Mutations in a minibinder against a Lysobacter tautomerase

The N-terminal methionine of the target, a 4-oxalocrotonate tautomerase family protein from Lysobacter, lay at one end of the binding site. It led into a strand that paired with the second strand of a 91-residue minibinder, while a neighbouring target helix lay against the binder's sheet. All structures and binding outcomes here came from computation, not experiment.

Target sequence: MPIVNIQITREGSGPGRDAATAEEKAALIRGVSQLLLDVLGKPLDSTFVVIEEVPLENWGWYGMPVPELRRRRAEEK

Starting binder: GERIERFRQRFRLRGMMVKITVQGDDDPNAELTFIIPPPDPDDDPDALKEYTLDVTRRVEPNSKTAFLEVNVYDEDGNLIDTGSGTFPDDD

Each design was made from, and compared with, the best binder so far, called the reference.

P45L replaced a binder loop proline that grazed target Ser13. The predicted affinity it conferred trailed that of the reference. The variant could not be placed reliably on the target, so its contacts were unknown; proline's rigid ring may have helped shape the loop.

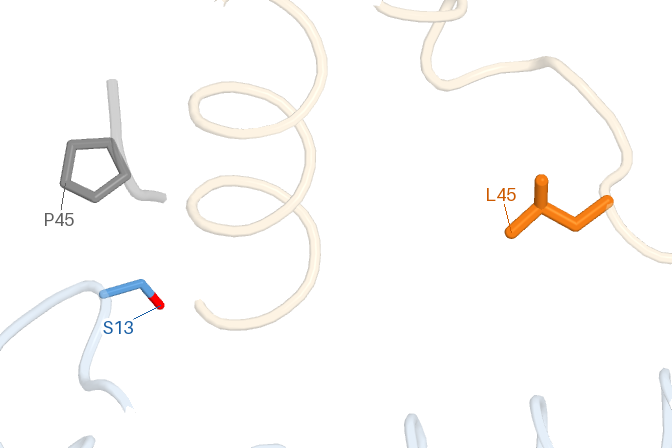
P45L overlaid on the earlier pose near target Ser13, with the old side chain gray, the new one orange and target residues blue. Dashes in these pictures mark polar contacts in a single prediction; the text goes by what most predictions agree on, which may be fewer bonds.

Q23T+D91Q changed binder Gln23, whose backbone paired with target Ile3, and the terminal Asp91, which had no lasting contact. This variant's modelled affinity appeared higher, and it became the reference. Thr23 kept the pairing and added a hydrogen bond to the Ile3 backbone. Gln91 bonded to the backbones of target Asp38 and Val39 and rested against Leu40 and Gly41. Binder Asp42, Pro88 and Asp90 also gained polar contacts. A neutral amide may suit the carbonyls at a helix end better than a carboxylate, but neither mutation was tested alone.

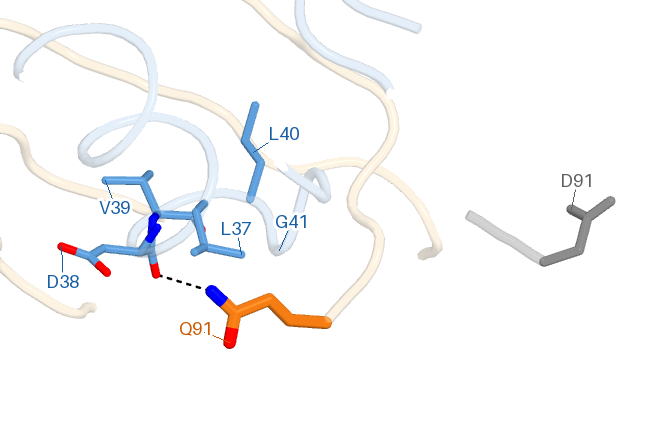
D91Q beside target residues Leu37 to Gly41, with the old binder overlaid on the new pose.

Q9Y put a tyrosine where binder Gln9 lay against target Gly31. Judged against the reference, its predicted hold was neither firmer nor looser, and it was not kept. The ring met target Leu35, Asp38 and Val39 and hydrogen-bonded to Asp38, apparently an even exchange of helix contacts.

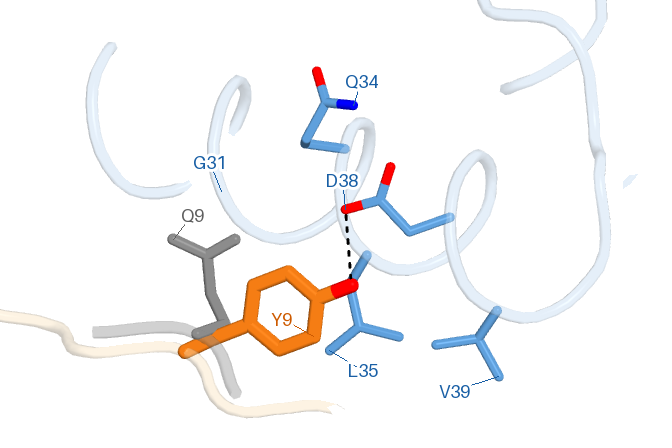
Q9Y with target Gly31, Leu35, Asp38 and Val39.

G15K+R57M altered binder Gly15, which skimmed target Glu11 and Gly12, and binder Arg57, which touched target Val39 and hydrogen-bonded to its backbone. Computed binding was diminished by the pair. Met57 still touched Val39 but lost the bond, and Lys15 brought a positive charge near target Arg70. Either effect could have been responsible.

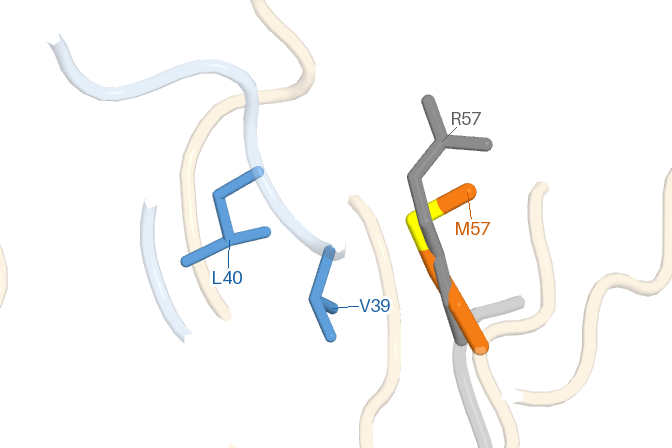
R57M with target Val39 and Leu40.

D25K reversed the charge of binder Asp25, which contacted target Met1 and bonded to its backbone. The resulting affinity was predicted to fall below the reference's. Lys25 still touched Met1, now bonding backbone to backbone, while binder Ile20 lost contact with target Val32. A cation was probably unwelcome near the target's amino terminus and Lys42.

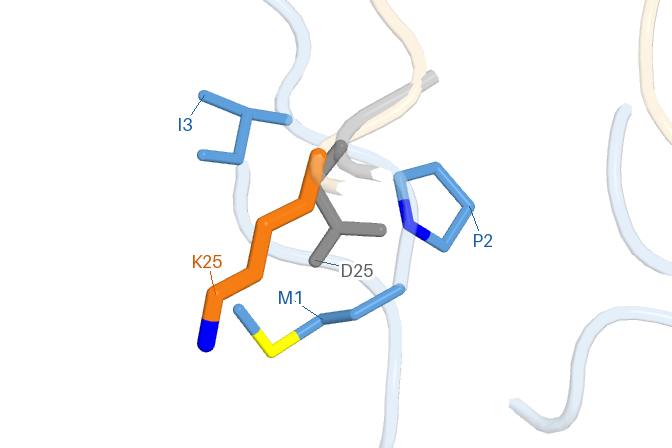
D25K with target Met1, Pro2 and Ile3.

M17L changed binder Met17, which made backbone hydrogen bonds to target Thr9 and Glu11 and nestled against Thr9, Trp59 and Trp61. The variant's affinity seemed lower than the reference's in the model. Leu17 retained only the Thr9 backbone pairing and the Trp59 contact, suggesting that a shorter, branched chain could not span both tryptophans.

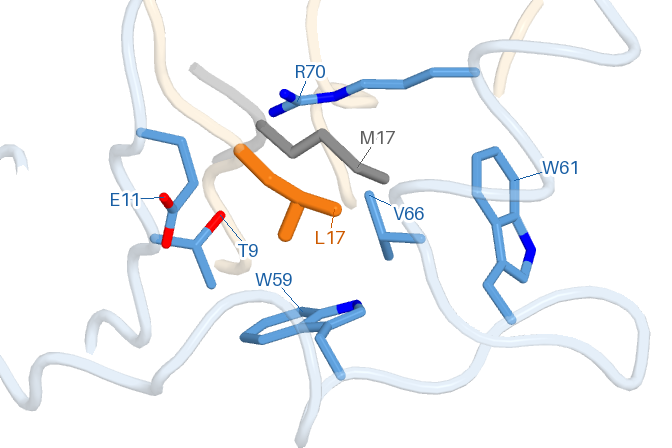
M17L with target Thr9, Glu11, Trp59 and Trp61.

V18L+L53K altered binder Val18, which sat against target Ile8, and binder Leu53, which brushed target Leu35. Relative to the reference, the predicted hold was far looser. No dependable pose emerged. Crowding at the paired strand and a charge beside the nonpolar helix face were both plausible causes, but could not be separated.

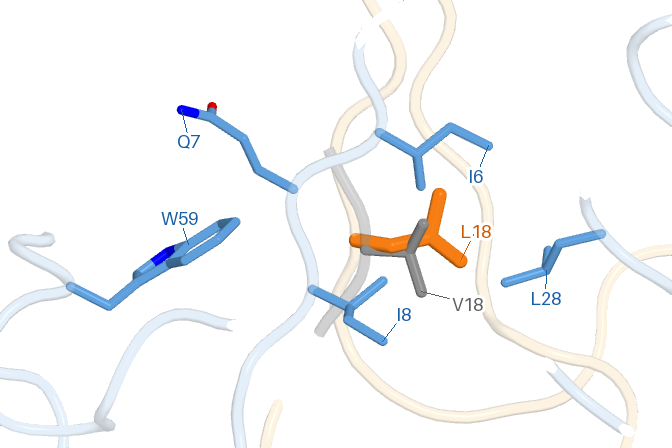
V18L with target Ile6, Ile8, Leu28 and Trp59.

F7T+D42Q replaced binder Phe7, which covered target Asp38 and Val39, and binder Asp42, which formed a salt bridge with target Lys77. Modelled binding was reduced. Thr7 reached only Val39, Gln42 had no stable partner, and binder Pro88 and Asp90 lost hydrogen bonds. The smaller side chain, the missing charge or both may have mattered.

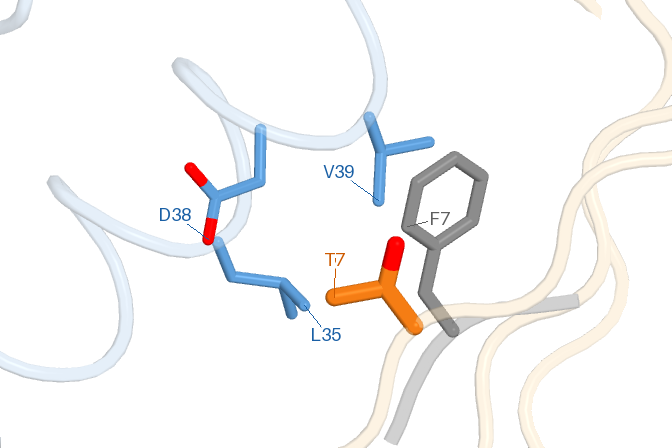
F7T with target Leu35, Asp38 and Val39.

L13K introduced a charge in the binder's first strand, where Leu13 met target Leu28. Its expected affinity trailed that of the reference. Lys13 made no persistent contact, and binder Gln9, Phe11 and Ile20 lost contacts at target Gly31 and Val32. The leucine had probably helped seat the sheet on the helix.

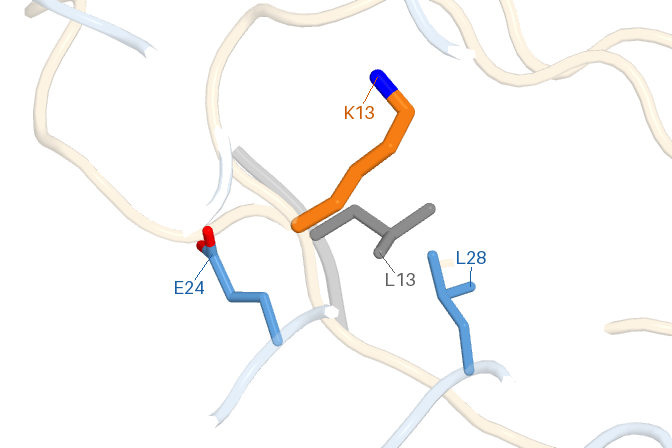
L13K with target Glu24 and Leu28.

V18F placed an aromatic ring where binder Val18 touched target Ile8. Compared with the reference, computed affinity appeared lower. The binding mode was uncertain, but both designs that enlarged this residue had fallen behind, consistent with limited room there.

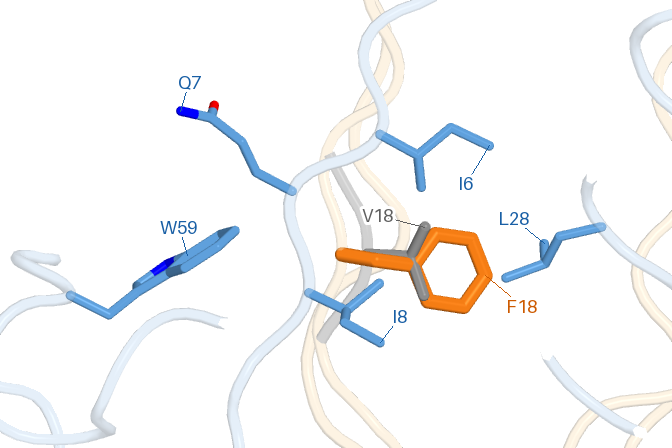
V18F with target Ile6, Ile8, Leu28 and Trp59.

D40E lengthened binder Asp40, a loop residue with no regular target partner. The variant's modelled hold was looser than the reference's. Glu40 gained a salt bridge with target Arg73, so the contacts did not explain the result.

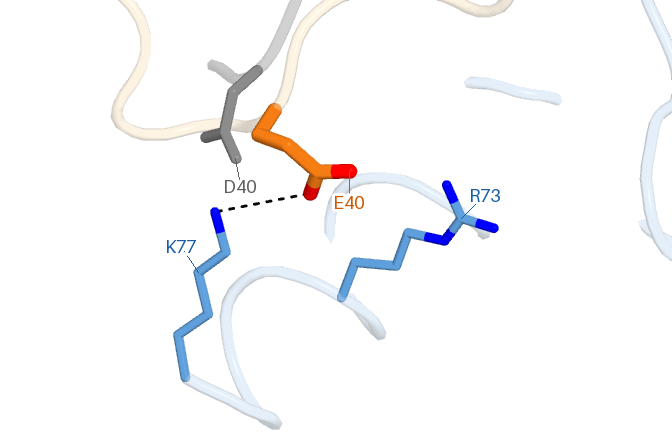
D40E with target Arg73 and Lys77.

F11M exchanged binder Phe11, which lay over Leu28 and Gly31 of the target helix. Predicted binding was weakened by the mutation. No trustworthy pose was obtained, though a flat ring may cover the shallow surface at a helical glycine better than flexible methionine does.

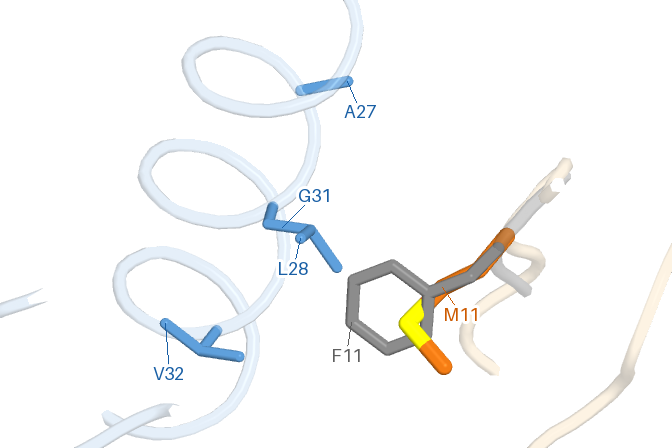
F11M with target Ala27, Leu28, Gly31 and Val32.

M16R changed binder Met16, a loop residue touching target Glu11, Ala20 and Glu24. The predicted affinity it conferred far exceeded that of the reference, and it was carried forward. Arg16 lay against target Ile8, Glu11 and Ala20 and hydrogen-bonded to the backbones of Thr9 and Asp18. Nearby, binder Arg14 gained bonds to target Ala19 and Glu24, although the salt bridge to target Lys77 disappeared. Arginine likely preserved methionine's packing with its stem while anchoring its tip on backbone carbonyls.

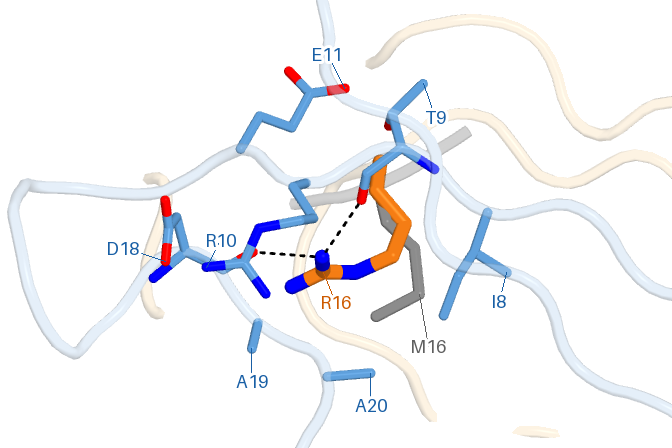
M16R with target Ile8, Thr9, Glu11, Asp18 and Ala20.

D40P put proline at binder Asp40, which still lacked a consistent contact. Modelled affinity was seemingly the same, and the reference stood. Pro40 also stayed clear of the target, though binder Met17 gained contact with target Trp61. The charge at this position thus appeared dispensable.

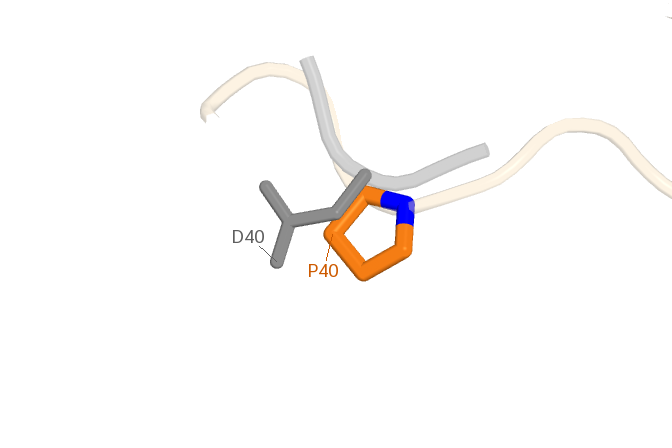
D40P, with no target residue close enough to be drawn.

Q9Y was tried on the reference containing Arg16, where binder Gln9 again touched target Gly31. The computed hold was neither tighter nor looser, so glutamine stayed. Tyr9 contacted target Leu35 and bonded to Asp38, while binder Arg16 lost contact with target Ala20. The gains and losses may have balanced.

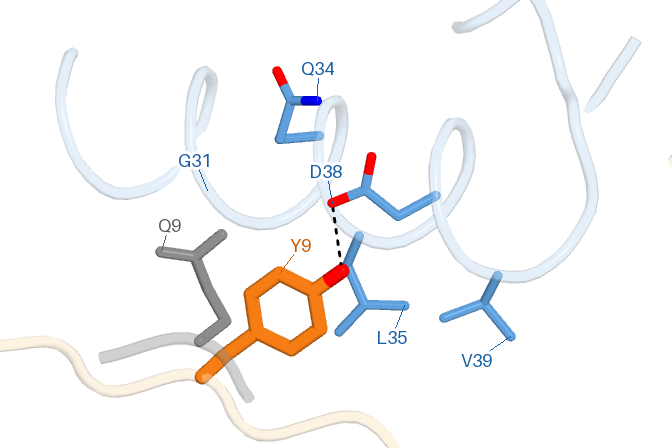
Q9Y beside target Gly31, Gln34, Leu35 and Asp38.

R14W replaced binder Arg14, a loop residue that formed a salt bridge with target Glu24 and bonded to the backbones of target Arg17 and Ala19. Predicted binding was greatly diminished. Trp14 leaned on target Ser13 and Glu24 but made none of those bonds. Binder Arg16 took up a bridge with Glu24 and gave up its bonds to target Thr9 and Asp18, suggesting that the two arginines had worked as one network.

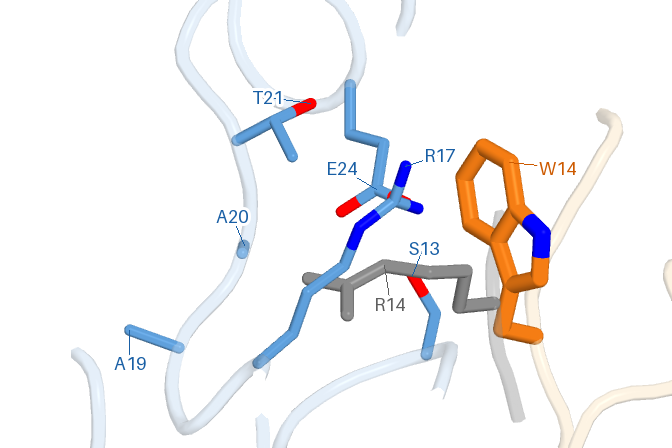
R14W with target Ser13, Arg17, Ala19 and Glu24.

G24D added a side chain at the end of the binder's second strand, where Gly24 lightly touched target Met1, Pro2 and Ile3. Its expected affinity exceeded that of the reference, which it replaced. Asp24 contacted Met1, bonded to its backbone and took over a salt bridge with target Lys42 from binder Asp25. Binder Asp26 also gained a bond to Met1. The added acid probably complemented this positive corner of the target, in keeping with the D25K result.

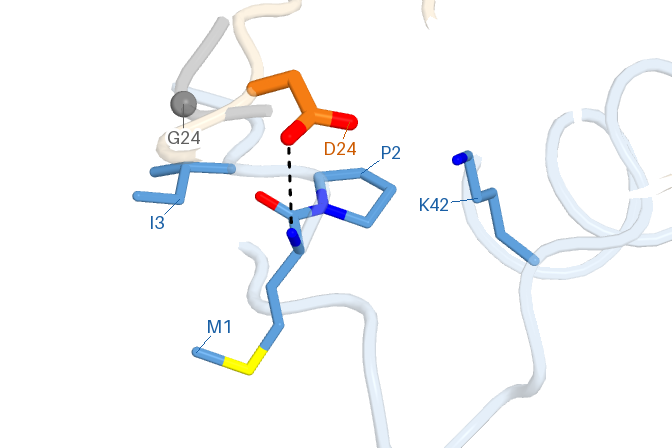
G24D with target Met1, Pro2, Ile3 and Lys42.

Q9Y was examined with Asp24 in place, where binder Gln9 touched target Gly31 and Leu35 and bonded to the Gly31 backbone. Predicted affinity appeared to match the reference's, and the mutation was not adopted. Tyr9 kept the Leu35 contact and bonded to target Asp38 instead, seemingly trading one hydrogen bond for another.

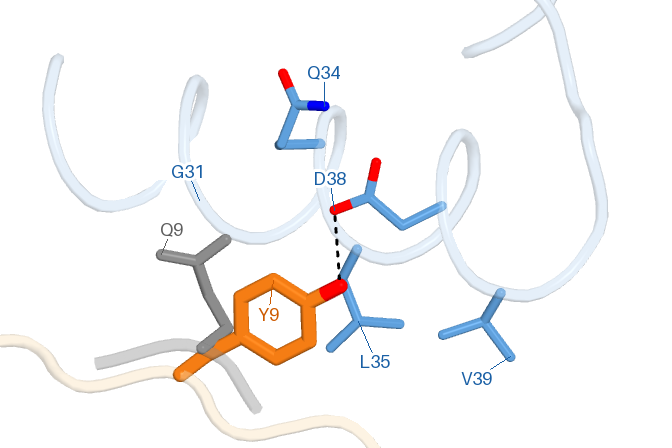
Q9Y alongside target Gly31, Leu35, Asp38 and Val39.

The best design overall carried M16R+Q23T+G24D+D91Q. It had a confidently modelled interface and was predicted to bind far better than the starting binder.

Final binder: GERIERFRQRFRLRGRMVKITVTDDDDPNAELTFIIPPPDPDDDPDALKEYTLDVTRRVEPNSKTAFLEVNVYDEDGNLIDTGSGTFPDDQ

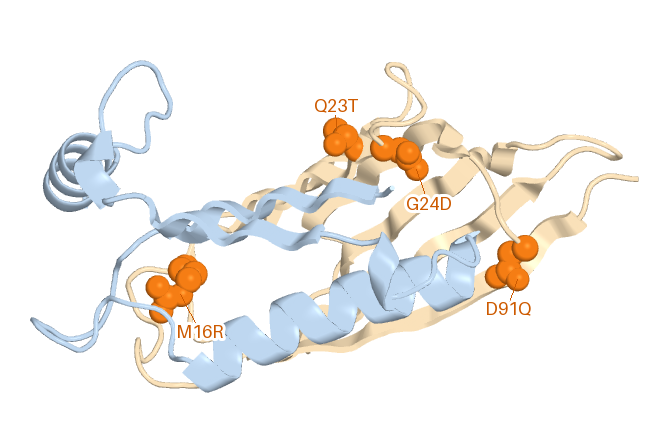
The final complex, with the target pale blue, the binder pale orange and side chains that differ from the start as orange spheres.

Taken together, the predictions favored a binder that paired its backbone at positions 17, 19, 21 and 23 with target Thr9, Gln7, Asn5 and Ile3, supported by well-fitted nonpolar side chains. These included a compact Val18 against target Ile8, a long, flexible Met17 by the target's tryptophans, and Phe11 and Leu13 on the helix. Binder Phe7 and Arg57 near target Val39 seemed worth keeping, as did Thr23 and Gln91, although each was changed only alongside another mutation.

The predictions also favored charged side chains at both ends of the paired strand: arginines at binder positions 14 and 16 to engage target Glu24 and the loop backbone, and aspartates at 24 and 25 beside target Met1 and Lys42. Binder position 9 accepted glutamine or tyrosine equally, and position 40 tolerated proline but fared worse with glutamate despite an added salt bridge. The models argued against lysine at binder positions 13 or 25, extra bulk at 18, leucine at 45 and, especially, tryptophan in place of Arg14.